The target was a magnesium transporter from Oscillospiraceae, possibly a single domain of it.

Target sequence: MVNEQKILEIIEKRRKAHPQDPQKEKLFWFPLRDALGDNEQDALFYLNNIDDDKAVFFSEIYEDVIERFPSNEMENIFKDIIDRAREYMITNDVFE

Starting minibinder sequence: SADERRRALAERAAAILREEMGPDFAREEAERIRDADGEDLEAVVRRALHDLYEAIMMSDDPGEVHARLRGYFRAERRILRLLAQ

The predicted pose of the binder on its target:
Amino acid sequence: MVNEQKILEIIEKRRKAHPQDPQKEKLFWFPLRDALGDNEQDALFYLNNIDDDKAVFFSEIYEDVIERFPSNEMENIFKDIIDRAREYMITNDVFE
Amino acid sequence: SADERRRALAERAAAILREEMGPDFAREEAERIRDADGEDLEAVVRRALHDLYEAIMMSDDPGEVHARLRGYFRAERRILRLLAQ
């Protein structure tokens, strides 16, 4: 089962951290992957329904999620997540 | 010496970046890391990684973005692990 409250807590902390925080794998990436739970169908449903803002954060854990759920469906969702994260960052001038 | 260790870390970090991103795309960033001097290695690395991430995400060339971003996060993970030792 996806722990949505935990996901929101992790993302809130991630927003405040340096983009290249030296502990980002331990503090954000592994906990975020783990919060998706153990069921691929639940994770797919959740990831299909995130907003573009969250896509930025999930794009960072692509390799970790694919390692846990190695399927074509998960690969396709993460391709979309990367495209959405890119569009969000371009549209919102994140790097300006 | 501490200087020799820092220089070795800089060489390893630059090598990781070249390996994951390919020999050409991140050349400037890898050279900046390799050439880091003094006590600023972590700051140089974080700035180089940030600039590279921006270049990937803001690119007008969508054909390579997915592969480059995957390589970027692999490189970042390995480099940050290296510096955390």
């Amino acid at each position: 089962m996806v722990n949505e409250q935990k996901i929101l807590e992790i993302i809130e902390k991630r927003r405040k951290a340096h983009p290249q925080d030296p502990q980002k794998e331990k503090l954000f990436w592994f906990p975020l992957r783990d919060a998706l739970g153990d069921n691929e169908q639940d994770a797919l449903f959740y990831l299909n329904n995130i907003d573009d803002d969250k896509a930025v954060f999930f794009s960072e854990i692509y390799e970790d999620v694919i390692e846990r759920f190695p399927s074509n469906e998960m690969e396709n969702i993460f391709k979309d997540i990367i495209d959405r994260a890119r569009e969000y960052m371009i549209t919102n001038d994140v790097f300006e | 010496s501490a200087d020799e260790r820092r220089r070795a870390l800089a060489e390893r970090a630059a090598a990781i970046l070249r390996e994951e991103m390919g020999p050409d795309f991140a050349r400037e960033e890898a050279e900046r890391i390799r050439d880091a001097d003094g006590e600023d290695l972590e700051a140089v690395v974080r700035r180089a990684l940030h600039d590279l991430y921006e270049a990937i995400m803001m690119s007008d060339d969508p054909g390579e973005v997915h592969a480059r971003l995957r390589g970027y996060f692999r490189a970042e993970r390995r480099i940050l692990r290296l510096l955390a030792q």

All structures and outcomes here were predicted by computer, and none was measured in an experiment.

The first design, E76K/L80M, sent computed binding sharply down. In the binder's fourth helix, E76 had formed a salt bridge with target K24, while L80 lay against target P22 and K24. The mutant could not be placed reliably. Lysine facing lysine was a plausible cause, though the mutations were not separated.

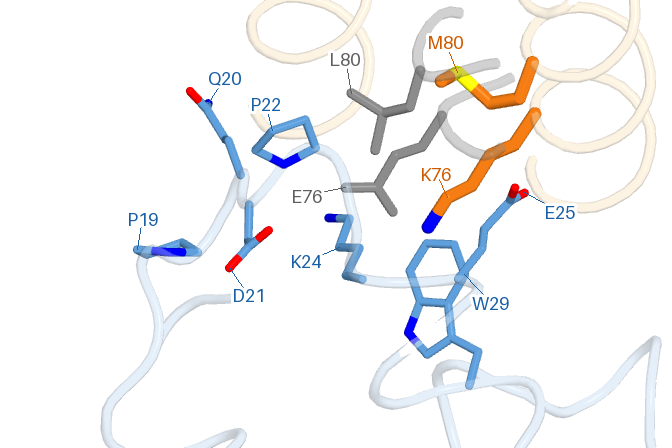
E76K/L80M near target P22, K24 and W29, with old side chains gray, new ones orange and target residues blue. Dashes in these pictures mark polar contacts in a single prediction; only those that persist from model to model count as bonds in the text.

With M57V/A84L, computed binding went up. In the third helix, valine kept methionine's backbone hydrogen bond to target R86 and its contacts with target M89 and F95. Near the end of the fourth, leucine reached target P22 and Q23, where alanine had made no lasting contact. The added nonpolar surface may have helped, but the gain belonged to the pair. This design became the parent, the basis for further mutations.

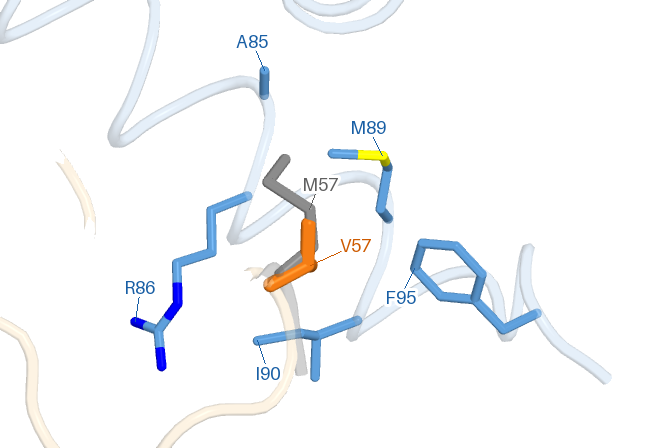
M57V beside target R86, M89 and F95.

E42W/L49H was computed to be strongly unfavorable. These third-helix positions had faced a target loop, E42 touching its P22 and L49 its Q20. No reliable complex emerged to show whether the bulky tryptophan or the polar histidine was responsible.

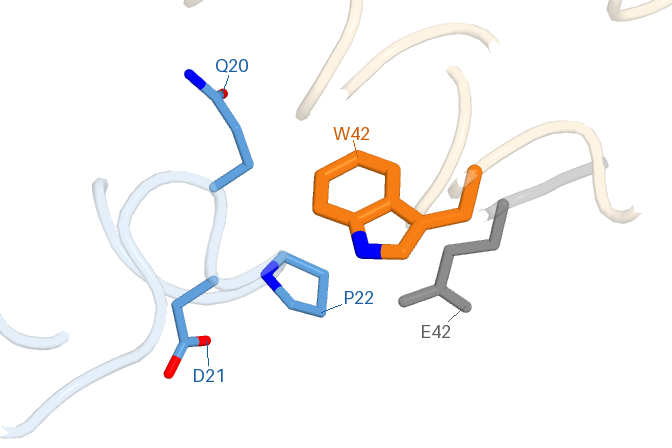
E42W near target Q20, D21 and P22.

E76Y alone drove computed binding far down and left the binder's placement uncertain. Glutamate had paired with target K24 and rested against target W29. Tyrosine removed the charge and added a large ring, either of which could have mattered.

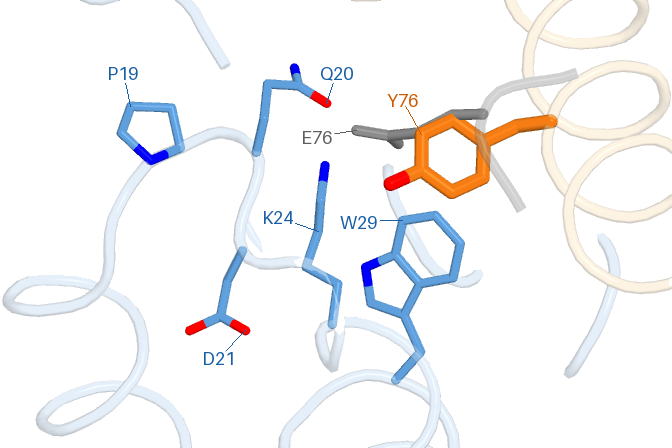
E76Y near target K24 and W29.

R46H/L80M left computed binding about level, and the parent stayed. In the third helix, histidine retained arginine's contacts with target H18 and Q20 and added hydrogen bonding to the latter. Methionine kept target P22 but lost K24. Its tolerance here pointed to E76K as the likelier problem in the first design.

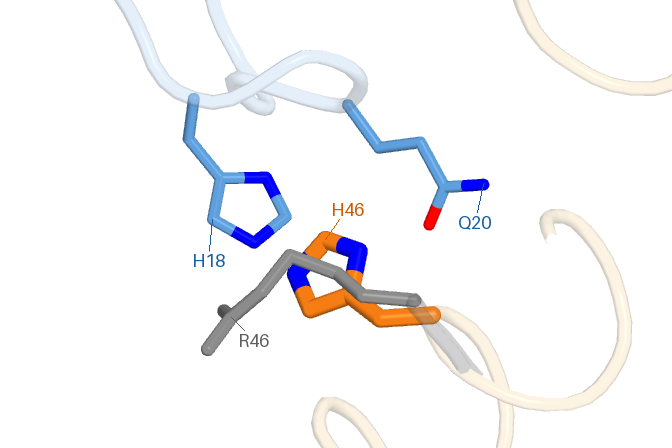
R46H beside target H18 and Q20.

Computed binding fell steeply with V57A/L80T. Both mutations shrank hydrophobic side chains, one that had met target M89 and F95 and another that had met target P22 and K24. Lost packing was a reasonable explanation, but the predicted complex was too uncertain to confirm it.

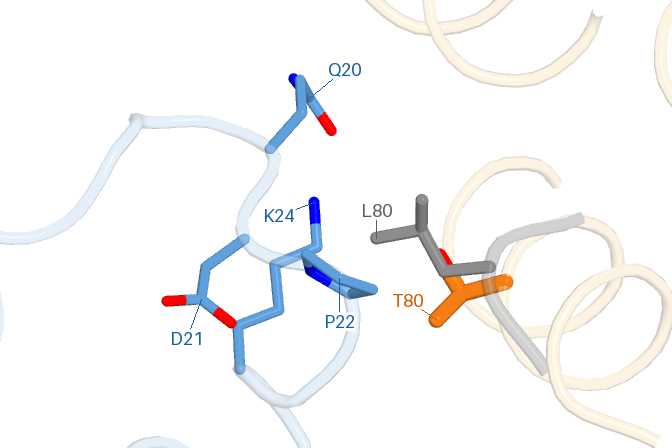
L80T near target P22 and K24.

V65I/F73N also proved highly unfavorable in the prediction, which found no dependable arrangement. On the fourth helix, V65 had touched target R86, and F73 had lain against target W29 and E60. Exchanging an aromatic ring for a small amide seemed the more disruptive change, although it was never tested alone.

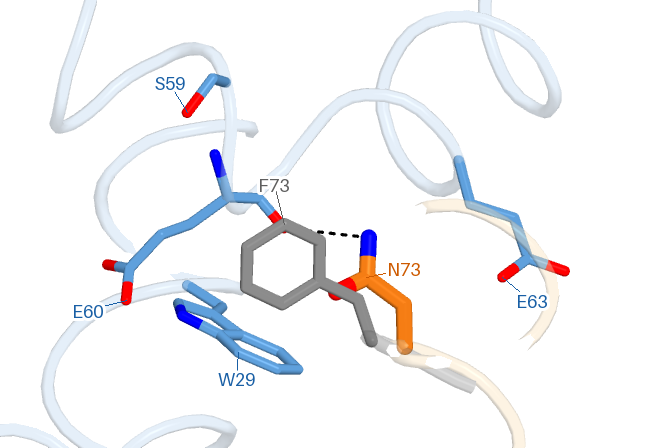
F73N near target W29 and E60.

L49Q lowered computed binding. Leucine had rested against target Q20, which the more polar glutamine only grazed. Elsewhere, binder R46 lost target H18, and binder R77 gave up its salt bridge to target E25 while gaining a hydrogen bond to the backbone of target E60. The cost may therefore have arisen beyond the mutated site.

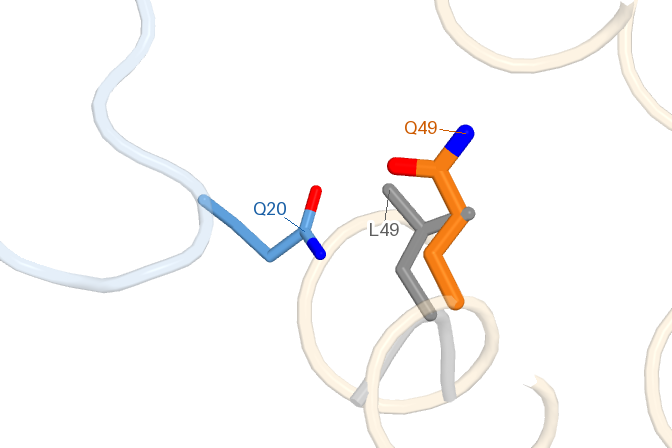
L49Q beside target Q20.

For M58D/R70H, computed binding dropped a long way. Binder M58 had contacted target F95, and binder R70 had contacted target Y62. Aspartate would suit an aromatic neighbor poorly, and histidine has less reach than arginine, but without a trustworthy complex these remained conjectures.

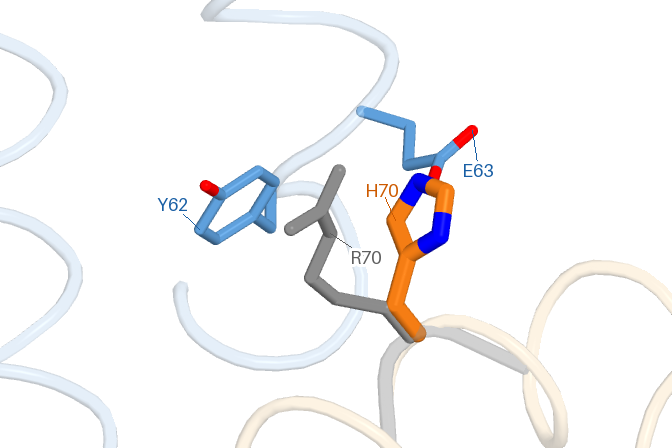
R70H laid onto the parent's pose, near target Y62 and E63.

E76S made little difference to computed binding and was not carried forward. Serine replaced the salt bridge to target K24 with a hydrogen bond and lost target W29, while binder F73 gained contact with target S59. A negative charge was thus dispensable, suggesting that tyrosine's bulk had been its problem.

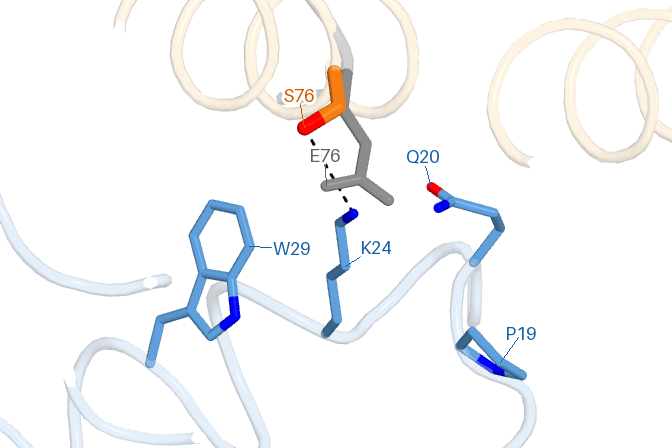
E76S near target K24 and W29.

M58Y/E76Y was computed to be very unfavorable. Y58 kept target F95 and added I90. Y76 touched target K24 and W29 and hydrogen-bonded to Q20, but the salt bridge disappeared, as did the contacts of binder L49 and Y72 with target Q20. As E76Y had already been costly alone, little could be concluded about M58Y.

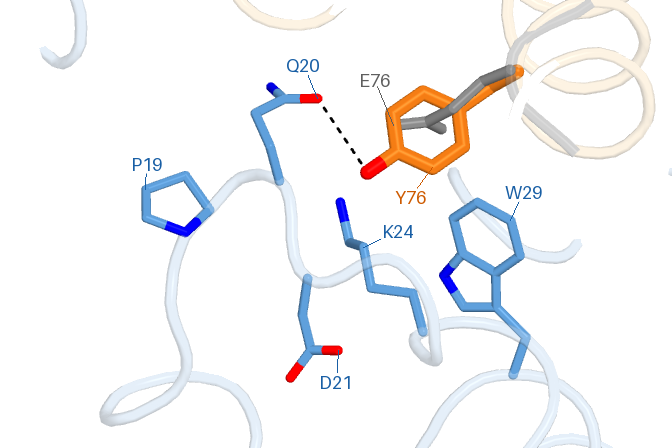
E76Y near target Q20, K24 and W29.

Computed binding went down with E54I. Both residues touched target F95 from the third helix, so the contacts did not explain the loss. An aromatic neighbor did not guarantee a benefit from a hydrophobic side chain.

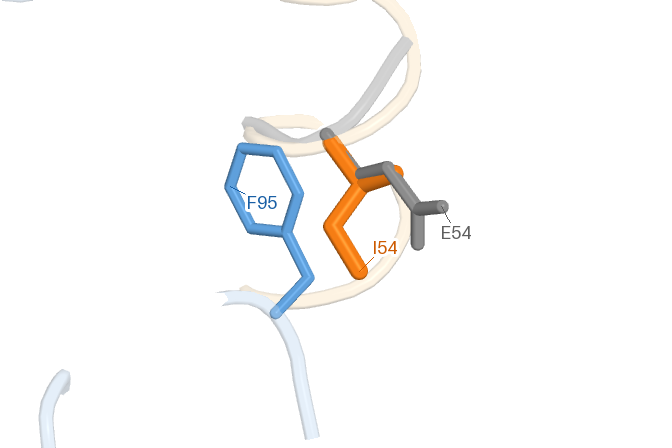
E54I beside target F95.

E54L/S59R brought a large fall in computed binding, with no credible placement of the binder. Leucine replaced the glutamate beside target F95. S59, in the loop between the third and fourth helices, had hydrogen-bonded through its backbone to target R86, so arginine there may have introduced charge repulsion.

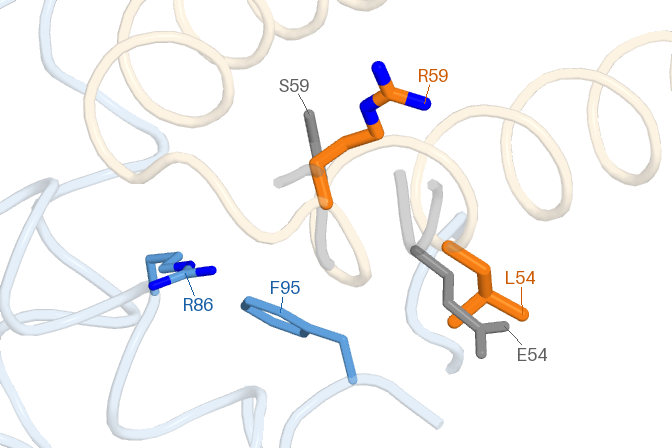
E54L/S59R near target R86 and F95.

R46Q/E54R was computed to be favorable and became the parent. Glutamine kept the contacts with target H18 and Q20 and added a hydrogen bond to the backbone of Q20. R54 still touched target F95, and arginine can interact well with an aromatic ring. Either mutation, or both, could have supplied the gain.

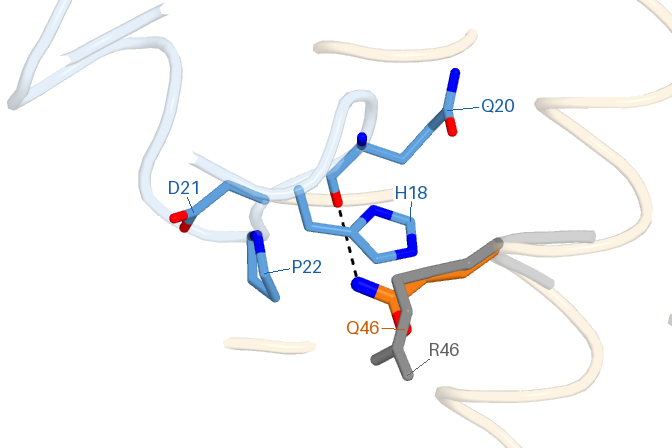
R46Q beside target H18 and Q20.

Y72K cut computed binding severely. From the fourth helix, tyrosine had hydrogen-bonded to target Q20, whereas lysine found no lasting partner. Binder L84 also lost target P22. The rigid ring probably held its hydroxyl in a position that a flexible amine could not match.

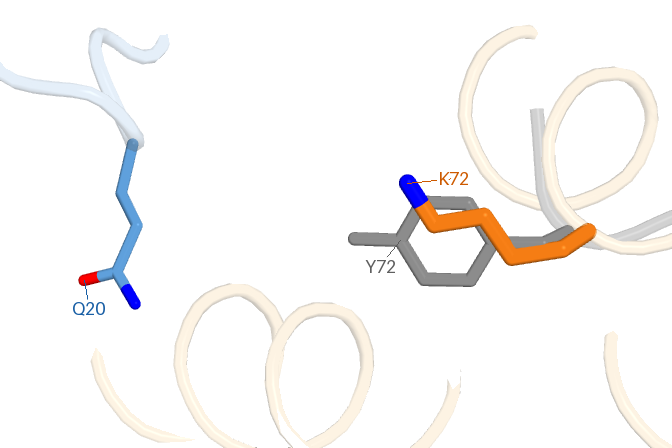
Y72K near target Q20.

With L80F, computed binding rose. Leucine had touched target P22 and K24, while phenylalanine lay against P22 and Q20. Binder Q46 also reached target P22, though binder L49 lost target Q20. Aromatic rings pack well against proline, which may explain the gain. This design was the new parent.

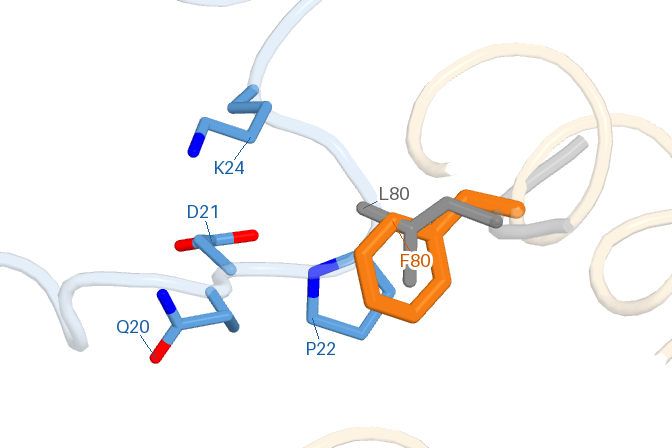
L80F beside target Q20, P22 and K24.

E76R pushed computed binding far down. Arginine formed salt bridges with target E60 and E96, hydrogen-bonded to target Q20 and touched W29. However, it put a positive charge beside target K24, glutamate's former partner, and binder F73 lost target W29. Repulsion and crowding apparently outweighed the new bonds.

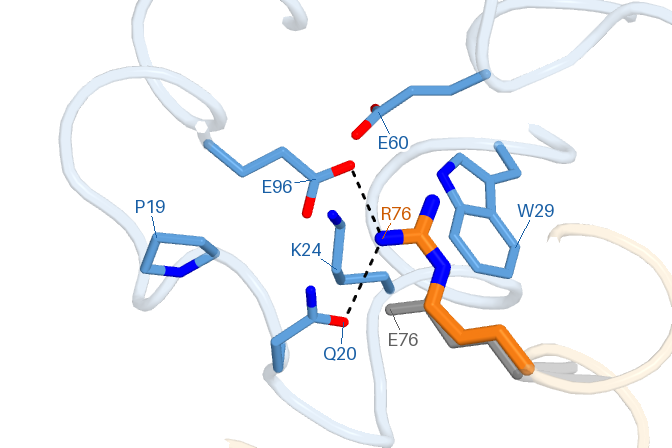
E76R among target Q20, K24, W29, E60 and E96.

H50V/R54F was computed to be unfavorable. In the third helix, valine settled against target Q20, which histidine had only brushed. Phenylalanine met target M89 in place of F95, and binder Y53 and V57 also lost F95. Losing that aromatic partner may have outweighed the new contacts, including those with target I90.

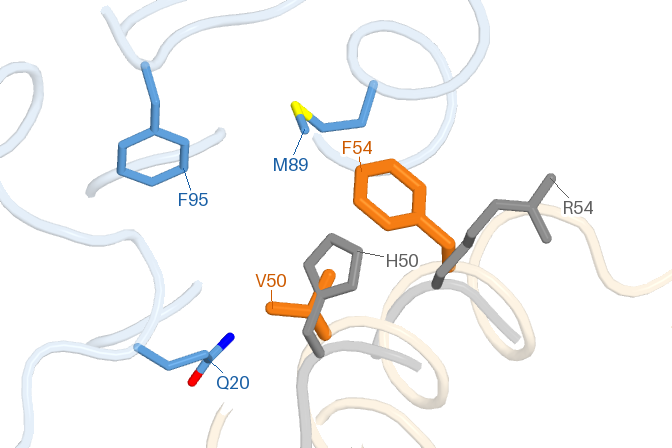
H50V/R54F near target Q20, M89 and F95.

The best design overall carried R46Q/E54R/M57V/L80F/A84L. Its computed binding was far above that of the start, and its interface was predicted with confidence.

Final sequence: SADERRRALAERAAAILREEMGPDFAREEAERIRDADGEDLEAVVQRALHDLYRAIVMSDDPGEVHARLRGYFRAERRIFRLLLQ

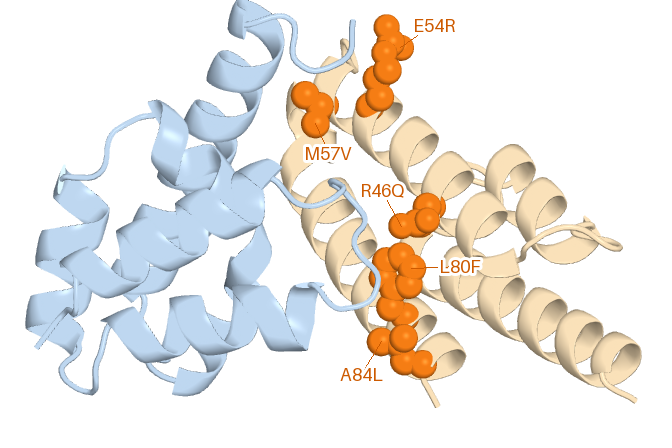
The final complex, with the target pale blue, the binder pale orange and side chains that differ from the start as orange spheres.

Along the target's H18–Q23 loop, the predictions favored hydrogen bonds and nonpolar cover: tyrosine at binder position 72, phenylalanine at 80 and leucine rather than glutamine at 49. Glutamine at 46 and leucine at 84 also fitted, although each arrived with another mutation. Around target R86, M89 and F95, the favored binder residues were Y53, R54, V57 and M58, with backbone hydrogen bonds from 57 and 59. Between these patches, binder F73 covered target W29, binder H66 hydrogen-bonded to target D83, and binder R74, R77 and R81 formed salt bridges with target E63, D64 and E25. Those roles rested mainly on modelled contacts.

Opposite target K24, the predictions favored glutamate or a small polar serine at binder position 76, and argued against bulk or positive charge. They also disfavored lysine at 72 and the hydrophobic replacements tried at 54, and, on evidence from paired mutations only, shrinking 57, 73 or 80.